# Shaping a helical minibinder against a peptidase C-terminal domain

A loop tyrosine, flanked by a glycine and a tryptophan, marked the binding site on this peptidase C-terminal archaeal/bacterial domain-containing protein from *Coleofasciculus chthonoplastes*. All structures and binding effects below were model predictions, and experiments might show otherwise.

Target sequence: MIVPTTLAMLLANAGLLHSQTVQRLAPGFNALELQGTSAQGNNCQVGNIQPQYTITLEQDFGSLNFSLQSAGQSALIIEPLNSTGEPVASGRQCVLATAPGQTVEAPGYWEEGTYKIYIVDSTGGQSYTLSISQ

Starting 86-residue minibinder: NQQRRQQLLLLMDVIRRLLAENAPTNEELEEFIRALRQLAANASEDDRLEAERKIRMIRKVIARRRASGGGGGQHQQHQQQQQQQQ

Co-folded model of the target and the binder:
């Protein structure tokens, strides 16, 4: 029985992605691609869901785009933290895909600070790629 | 109250998106600042702090545009309106 090699590679990849859930975007960064699986949840609600990433922007970015491609019909949720590390719900942005596989984007001026990123759909466990670029 | 909060959140999202497109004039940005302050006046402390954060962001953009004025094709109110209408 030689099935464990494929499963081991999938588990190793998932483990690697979890170990890189904290990111810093320095002034010189150009692009970052992150892969993972979605959490199960309700549209734009974060509830007790763990964020997929905590990302710190080391400066204001005048034109930064968060672009999500997901196998599911996923929501991309971006929520700023205040200076004491607590979520600021009034700053939360949420972009919903209207169909599975639809790319959703959150382009804009993004201020220096720390953000929690959630990728959520009704099923959970859907593969995605999150791209962050200038 | 609920309607005012919804208007505040929408305005902040629209501002963030429009700033990435370099679309608003400095005069329009000053109007956004006034609108943010008006909508946030009786808001919760968290909403007021977030609105002030957006106001600081807008002021940074205005200052940067003034420092870089001149030959770069930067918006003067009349010229950018003409270009956008084409």
């Amino acid at each position: 029985m030689i099935v464990p090699t494929t499963l081991a590679m999938l588990l190793a990849n998932a483990g690697l992605l979890h170990s890189q859930t904290v990111q810093r975007l320095a002034p010189g960064f150009n692009a970052l691609e992150l892969q993972g699986t979605s959490a199960q949840g309700n549209n734009c609600q974060v509830g007790n869901i763990q964020p997929q990433y905590t990302i710190t922007l080391e400066q204001d970015f005048g034109s930064l785009n968060f672009s999500l491609q997901s196998a599911g019909q996923s929501a991309l949720i971006i929520e700023p933290l205040n200076s004491t590390g607590e979520p600021v719900a009034s700053g939360r942005q949420c972009v919903l895909a209207t169909a599975p596989g639809q790319t959703v984007e959150a382009p804009g001026y993004w201020e220096e600070g720390t953000y929690k990123i959630y990728i959520v759909d009704s099923t959970g466990g859907q593969s995605y790629t999150l791209s962050i670029s200038q | 109250n609920q309607q005012r909060r919804q208007q505040l959140l929408l305005l902040m999202d629209v501002i963030r998106r429009l700033l990435a497109e370099n679309a608003p004039t400095n005069e329009e940005l000053e109007e956004f600042i006034r609108a943010l302050r008006q909508l946030a006046a009786n808001a919760s402390e968290d909403d007021r702090l977030e609105a002030e954060r957006k106001i600081r962001m807008i002021r940074k953009v205005i200052a940067r545009r003034r420092a870089s004025g001149g030959g770069g094709g930067q918006h003067q109110q009349h010229q950018q309106q003409q270009q956008q209408q084409q």

Helices 1 and 3 of the binder faced the target's Tyr109, its acidic neighbor Glu111, and a second patch running from Val88 to Gln93. Each round mutated the binder and compared the result with the best version so far, called the working design.

## Round 1: A20L + R64L

The binder's Ala20 (helix 1) rested on target Gly108, and its Arg64 (helix 3) hydrogen-bonded to target Tyr109. The pair was predicted to be deleterious, and no reliable pose emerged. Crowding at position 20 or loss of the hydrogen bond could have been responsible.

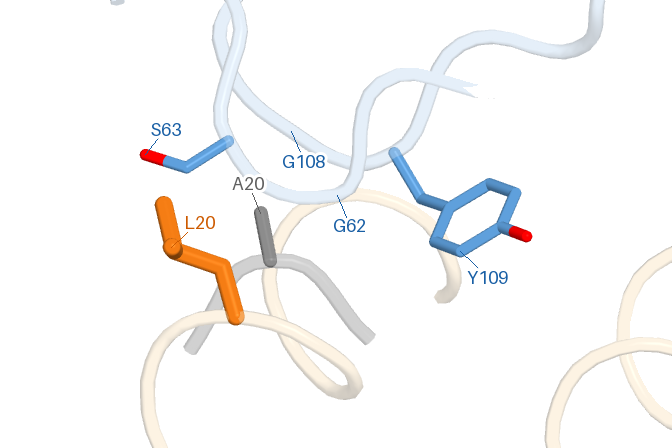
A20L near target Gly108 and Tyr109, with the old side chain gray, the new one orange and target residues blue. Only one of the repeated predictions is pictured each time, with dashes for its possible hydrogen bonds; a bond that most other predictions lack is treated as absent in the text.

## Round 2: E50I

Glu50, in binder helix 3, lay against target Val88 and Gly91. Isoleucine was inferior by the score and left the binding mode uncertain. A nonpolar neighbor such as valine was apparently not reason enough to make this position hydrophobic.

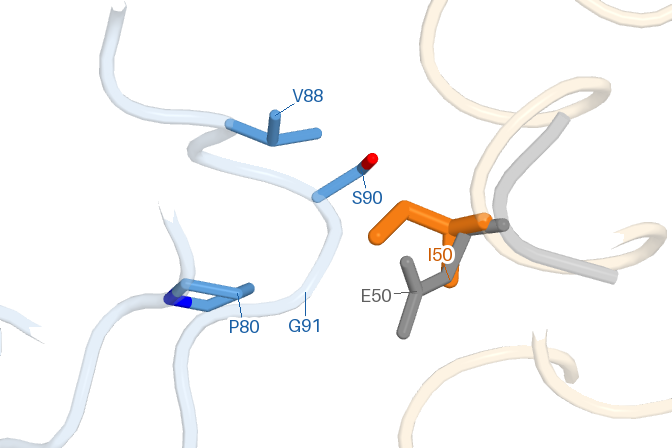
E50I beside target Val88, Ser90 and Gly91.

## Round 3: R16Y + A20T

Arg16, in binder helix 1, hydrogen-bonded to target Gln93, lay along Gly108 to Trp110, and made a backbone-to-backbone hydrogen bond with Tyr109. Ala20 touched target Gly108. These mutations were predicted to be severely damaging. The complex could not be modelled reliably, plausibly because a rigid ring could not follow arginine's path, although Thr20 may have contributed.

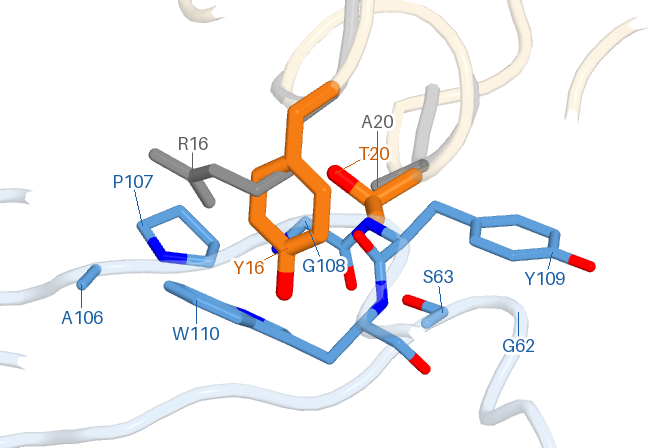
R16Y + A20T overlaid on the earlier pose, near target Gly108, Tyr109 and Trp110.

## Round 4: R53Y

From helix 3, the binder's Arg53 formed a salt bridge with target Glu111 and a hydrogen bond with Tyr115. Tyrosine was predicted to be deleterious. Its placement was uncertain, but a neutral ring could not have preserved the charge pair.

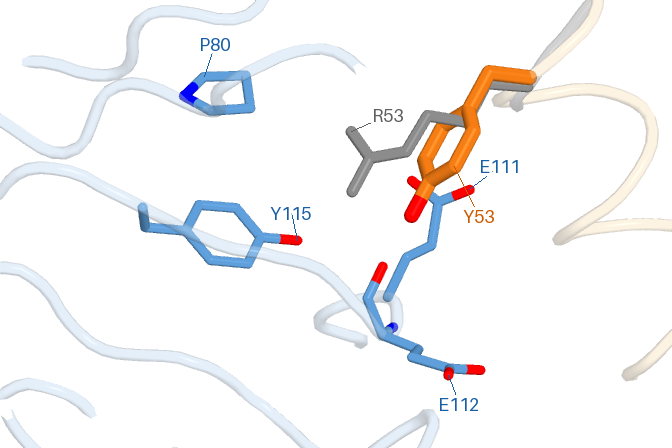
R53Y overlaid on the earlier pose, near target Glu111 and Tyr115.

## Round 5: D13N

The binder's Asp13 (helix 1) only grazed target Gln93. The mutation was predicted to be beneficial and entered the working design. Asn13 brushed target Arg92 and Gln93, while binder Arg17 gained contact with target Pro107. Removing a negative charge may have suited a site containing several acidic residues.

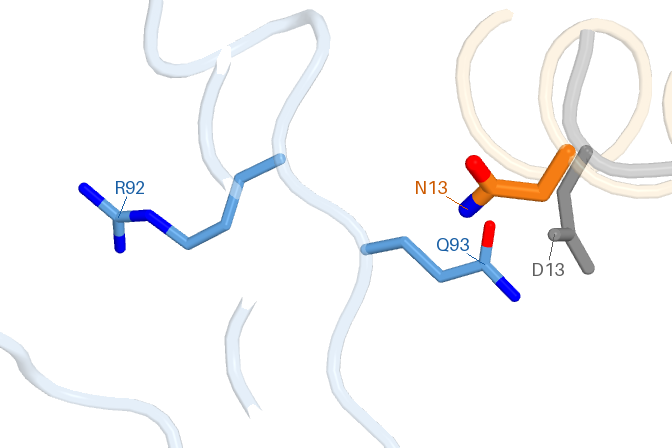
D13N beside target Arg92 and Gln93.

## Round 6: R16T + R53V

Both binder arginines now formed salt bridges with target Glu111; Arg16 also bonded to the Tyr109 backbone, and Arg53 to Tyr115. By the score, the double mutant was far inferior. No dependable pose remained, probably because two short, neutral side chains could neither reach nor compensate the glutamate.

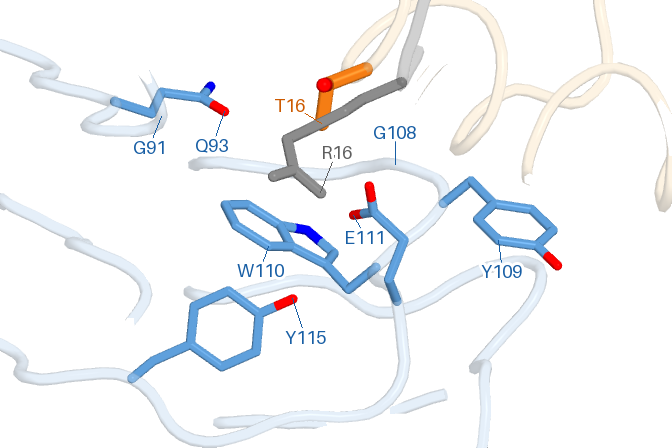
R16T overlaid on the earlier pose, near target Tyr109, Trp110 and Glu111.

## Round 7: D47P + R64E

In binder helix 3, Asp47 hydrogen-bonded to target Ser90, and Arg64 to target Tyr109. A strongly deleterious effect was predicted, with no trustworthy pose. Proline could have distorted the helix, and glutamate brought negative charge toward an acidic region, but their effects were not separated.

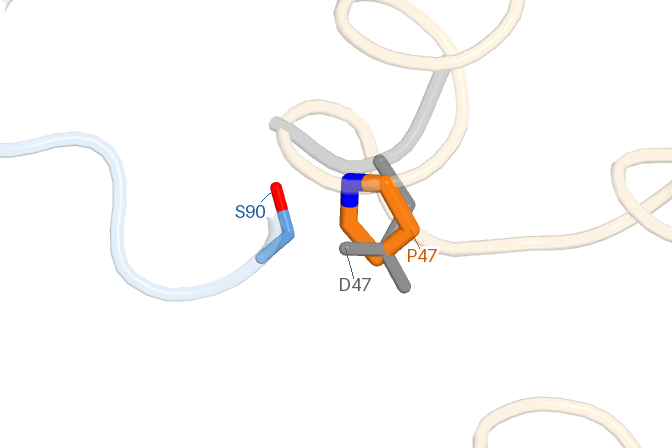
D47P beside target Ser90.

## Round 8: R16I + A20L

The binder's Arg16 linked target Tyr109, Trp110 and Glu111, while Ala20 fitted against target Ser63 and Gly108. This combination was predicted to be highly damaging and gave no clear binding mode. Isoleucine lacked arginine's charge and side-chain donors, and leucine may have been too bulky.

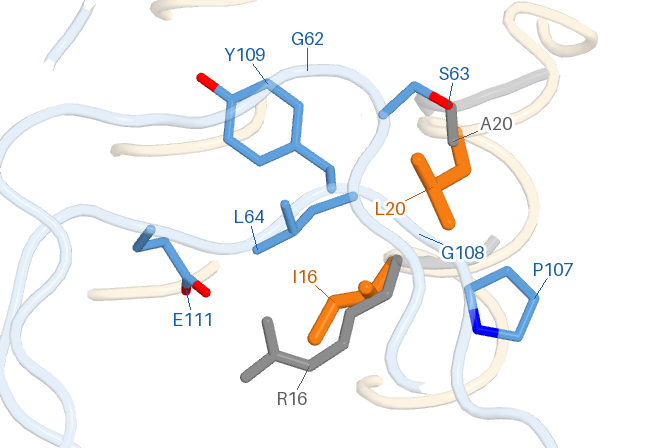
R16I + A20L overlaid on the earlier pose, near target Ser63, Gly108, Tyr109 and Glu111.

## Round 9: Q7R + G71Q

Neither the binder's Gln7 (helix 1) nor its Gly71 (a loop) touched the target consistently. The variant was superior by the score and became the working design. Both new residues also lacked steady contacts, although binder Asp46 gained a backbone hydrogen bond to target Ser90. The contacts offered no direct explanation.

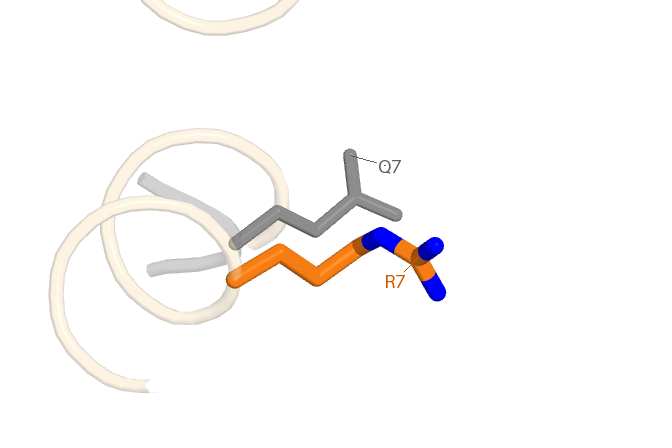
Q7R, with no target residue close enough to be drawn.

## Round 10: R16H

The binder's Arg16 still lay along target Gly108 to Trp110 and paired with Glu111. Histidine was predicted to be severely deleterious, leaving the pose unresolved. Being shorter and mostly uncharged at neutral pH, it presumably could not sustain that network. This single mutation showed that position 16 mattered on its own.

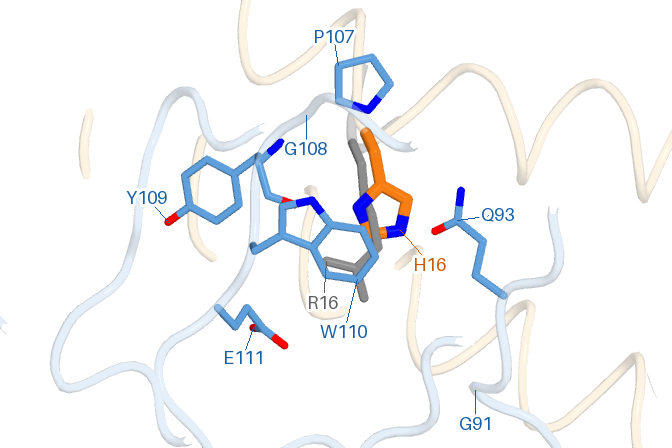
R16H among target Gln93, Tyr109, Trp110 and Glu111.

## Round 11: L49Y + M57A

In binder helix 3, Leu49 had no stable target contact, whereas Met57 touched target Tyr109 and Glu111. Together the mutations were predicted to be advantageous, and both were kept.

Tyr49 reached target Asn82 and Val88, and Ala57 retained both of methionine's partners. Target Val88 gained contact with binder Asp46 but lost Glu50, and binder Arg16 regained its hydrogen bond to target Gln93. The ring may have extended the interface, or the smaller alanine may have let the helix settle.

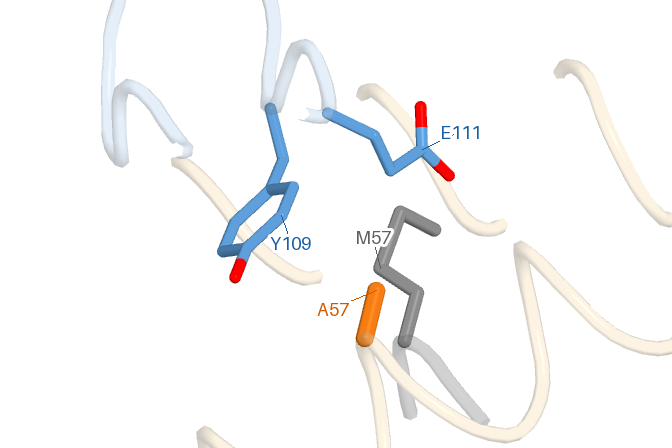
M57A beside target Tyr109 and Glu111.

## Round 12: R16L

The binder's Arg16 now bonded to target Gln93, Tyr109 and Glu111. Leucine proved inferior by the score. It lay against Tyr109 and Glu111 without those polar bonds, and binder Lys60 found a salt bridge with target Glu112. Hydrophobic contact seemed able to preserve a pose without replacing arginine's chemistry.

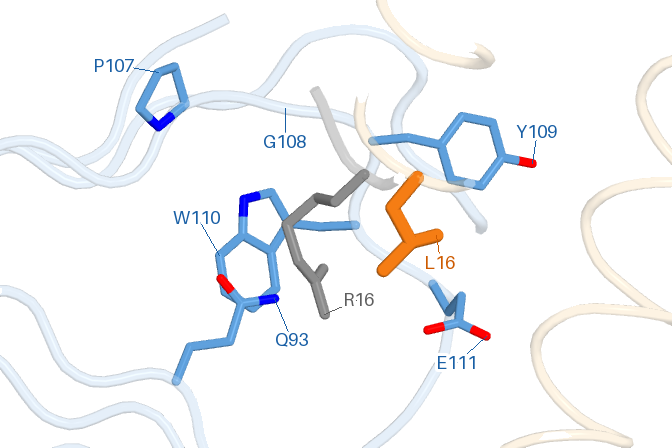
R16L among target Gln93, Tyr109 and Glu111.

## Round 13: L19V + A20L

In binder helix 1, Leu19 leaned on target Tyr109, and Ala20 on Ser63 and Gly108. The prediction for this pair was strongly deleterious. Val19 kept its partner and Leu20 added target Pro107; binder Met12 reached target Ser90, but Tyr49 lost target Val88. Extra bulk at position 20 may have shifted the binder, although the shorter valine could also have been at fault.

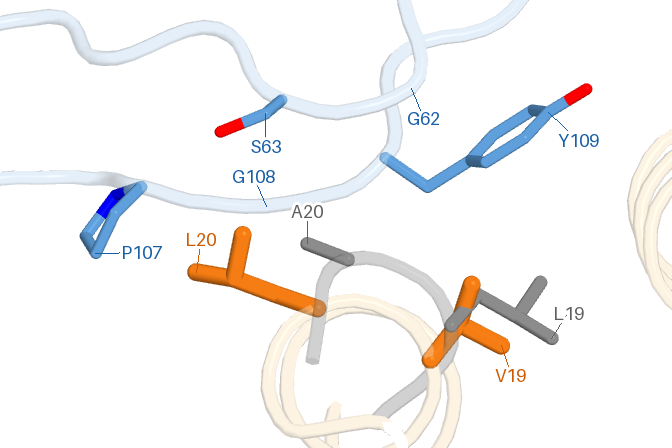
L19V + A20L near target Ser63, Pro107, Gly108 and Tyr109.

## Round 14: R5N + E50N

The binder's Arg5 (helix 1) skimmed target Ser90, while Glu50 touched target Gly91 and sat near the like-charged Glu111. The mutations were predicted to be damaging.

Asn5 had no steady partner, and Asn50 only brushed target Pro80, Val88 and Gly91. Binder Arg16 lost its salt bridge with target Glu111, and Arg53 lost packing against the same residue. Glu50 may have helped position these arginines, which would also fit round 2.

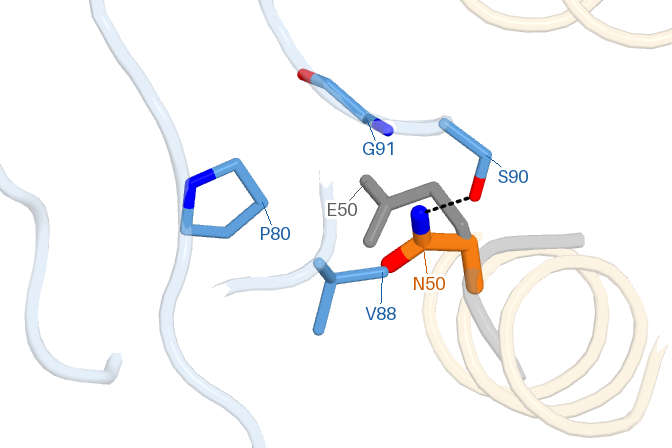
E50N near target Pro80, Val88 and Gly91.

## Round 15: N13Q + D46L

The binder's Asn13 made slight contact with target Gln93, and Asp46 (helix 3) touched target Val88, with a backbone hydrogen bond to Ser90. This pair was predicted to be beneficial and was carried forward.

Gln13 grazed target Arg92, Leu46 stayed on Val88 without the hydrogen bond, and binder Met12 gained contact with target Ser90. Leucine probably suited valine better than a carboxylate had, though neither mutation was tested alone.

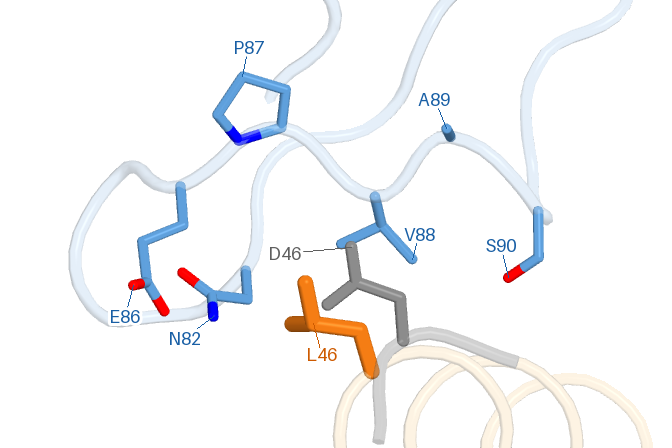
D46L near target Glu86, Val88 and Ser90.

## Round 16: R16H

Histidine was tried again in the updated working design, where binder Arg16 bonded to target Gln93, Tyr109 and Glu111. It was far inferior by the score, again without a reliable pose. The intervening mutations had apparently not relieved the dependence on arginine.

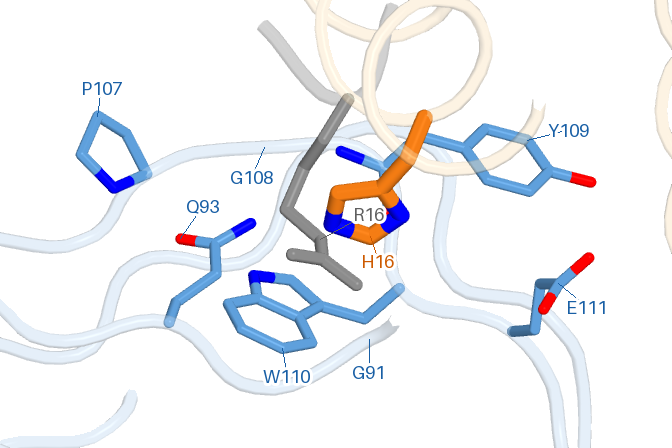
R16H near target Gln93, Gly108, Tyr109 and Glu111.

## Round 17: M12E

Met12, in binder helix 1, rested against target Ser90. Glutamate was predicted to be very damaging, and the binder could not be placed with confidence. Partly burying a carboxylate without a positive partner was a likely cost.

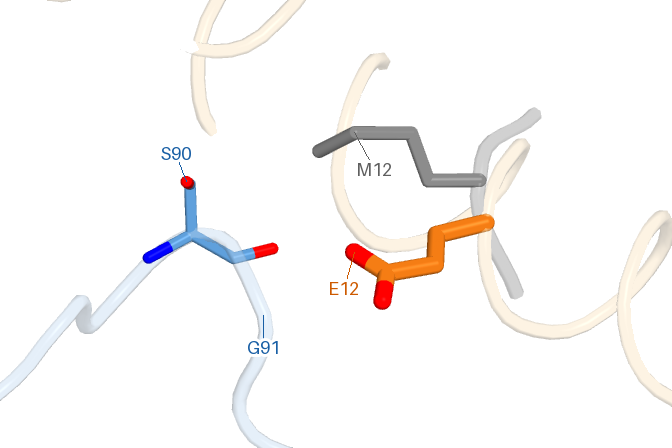
M12E beside target Ser90 and Gly91.

## What the predictions favored

The best design came from round 15 and carried Q7R + D13Q + D46L + L49Y + M57A + G71Q. It was far superior to the start by the score, with a confidently predicted interface.

Final sequence: NQQRRQRLLLLMQVIRRLLAENAPTNEELEEFIRALRQLAANASELDRYEAERKIRAIRKVIARRRASGGQGGQHQQHQQQQQQQQ

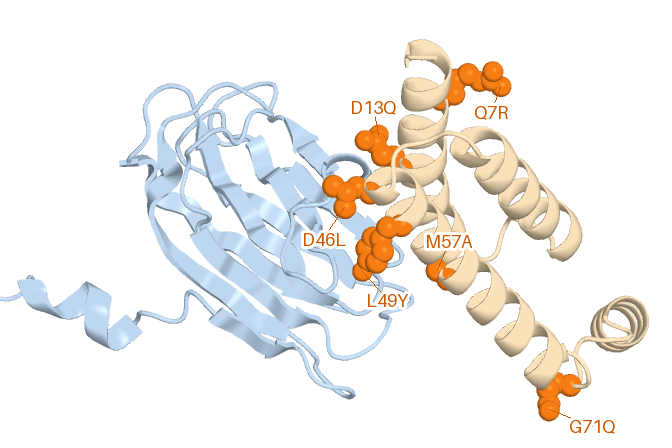
The final complex, with the target pale blue, the binder pale orange and side chains that differ from the start as orange spheres.

The predictions favored long, positive side chains around target Glu111, supplied by binder Arg16, Arg53 and Lys54. Arg16 stood out, since it also bonded to target Gln93 and the Tyr109 backbone, and every variant replacing it fared worse. Binder Leu19, Ala57 and Val61 gave target Tyr109 nonpolar neighbors, while the small Ala20 fitted against Gly108.

At the second patch, the favored design placed Leu46 and Tyr49 on target Val88, and Leu9, Met12 and the hydrogen-bonding Asp47 on target Ser90. A neutral amide was preferred to aspartate at binder position 13, whereas Glu50 was best retained despite the nearby negative charge.

The predictions argued against replacing Arg16 or Arg53 and against glutamate at position 12. More tentatively, because these were tested only in pairs, they disfavored larger residues at position 20, proline at 47, and leucine or glutamate at 64.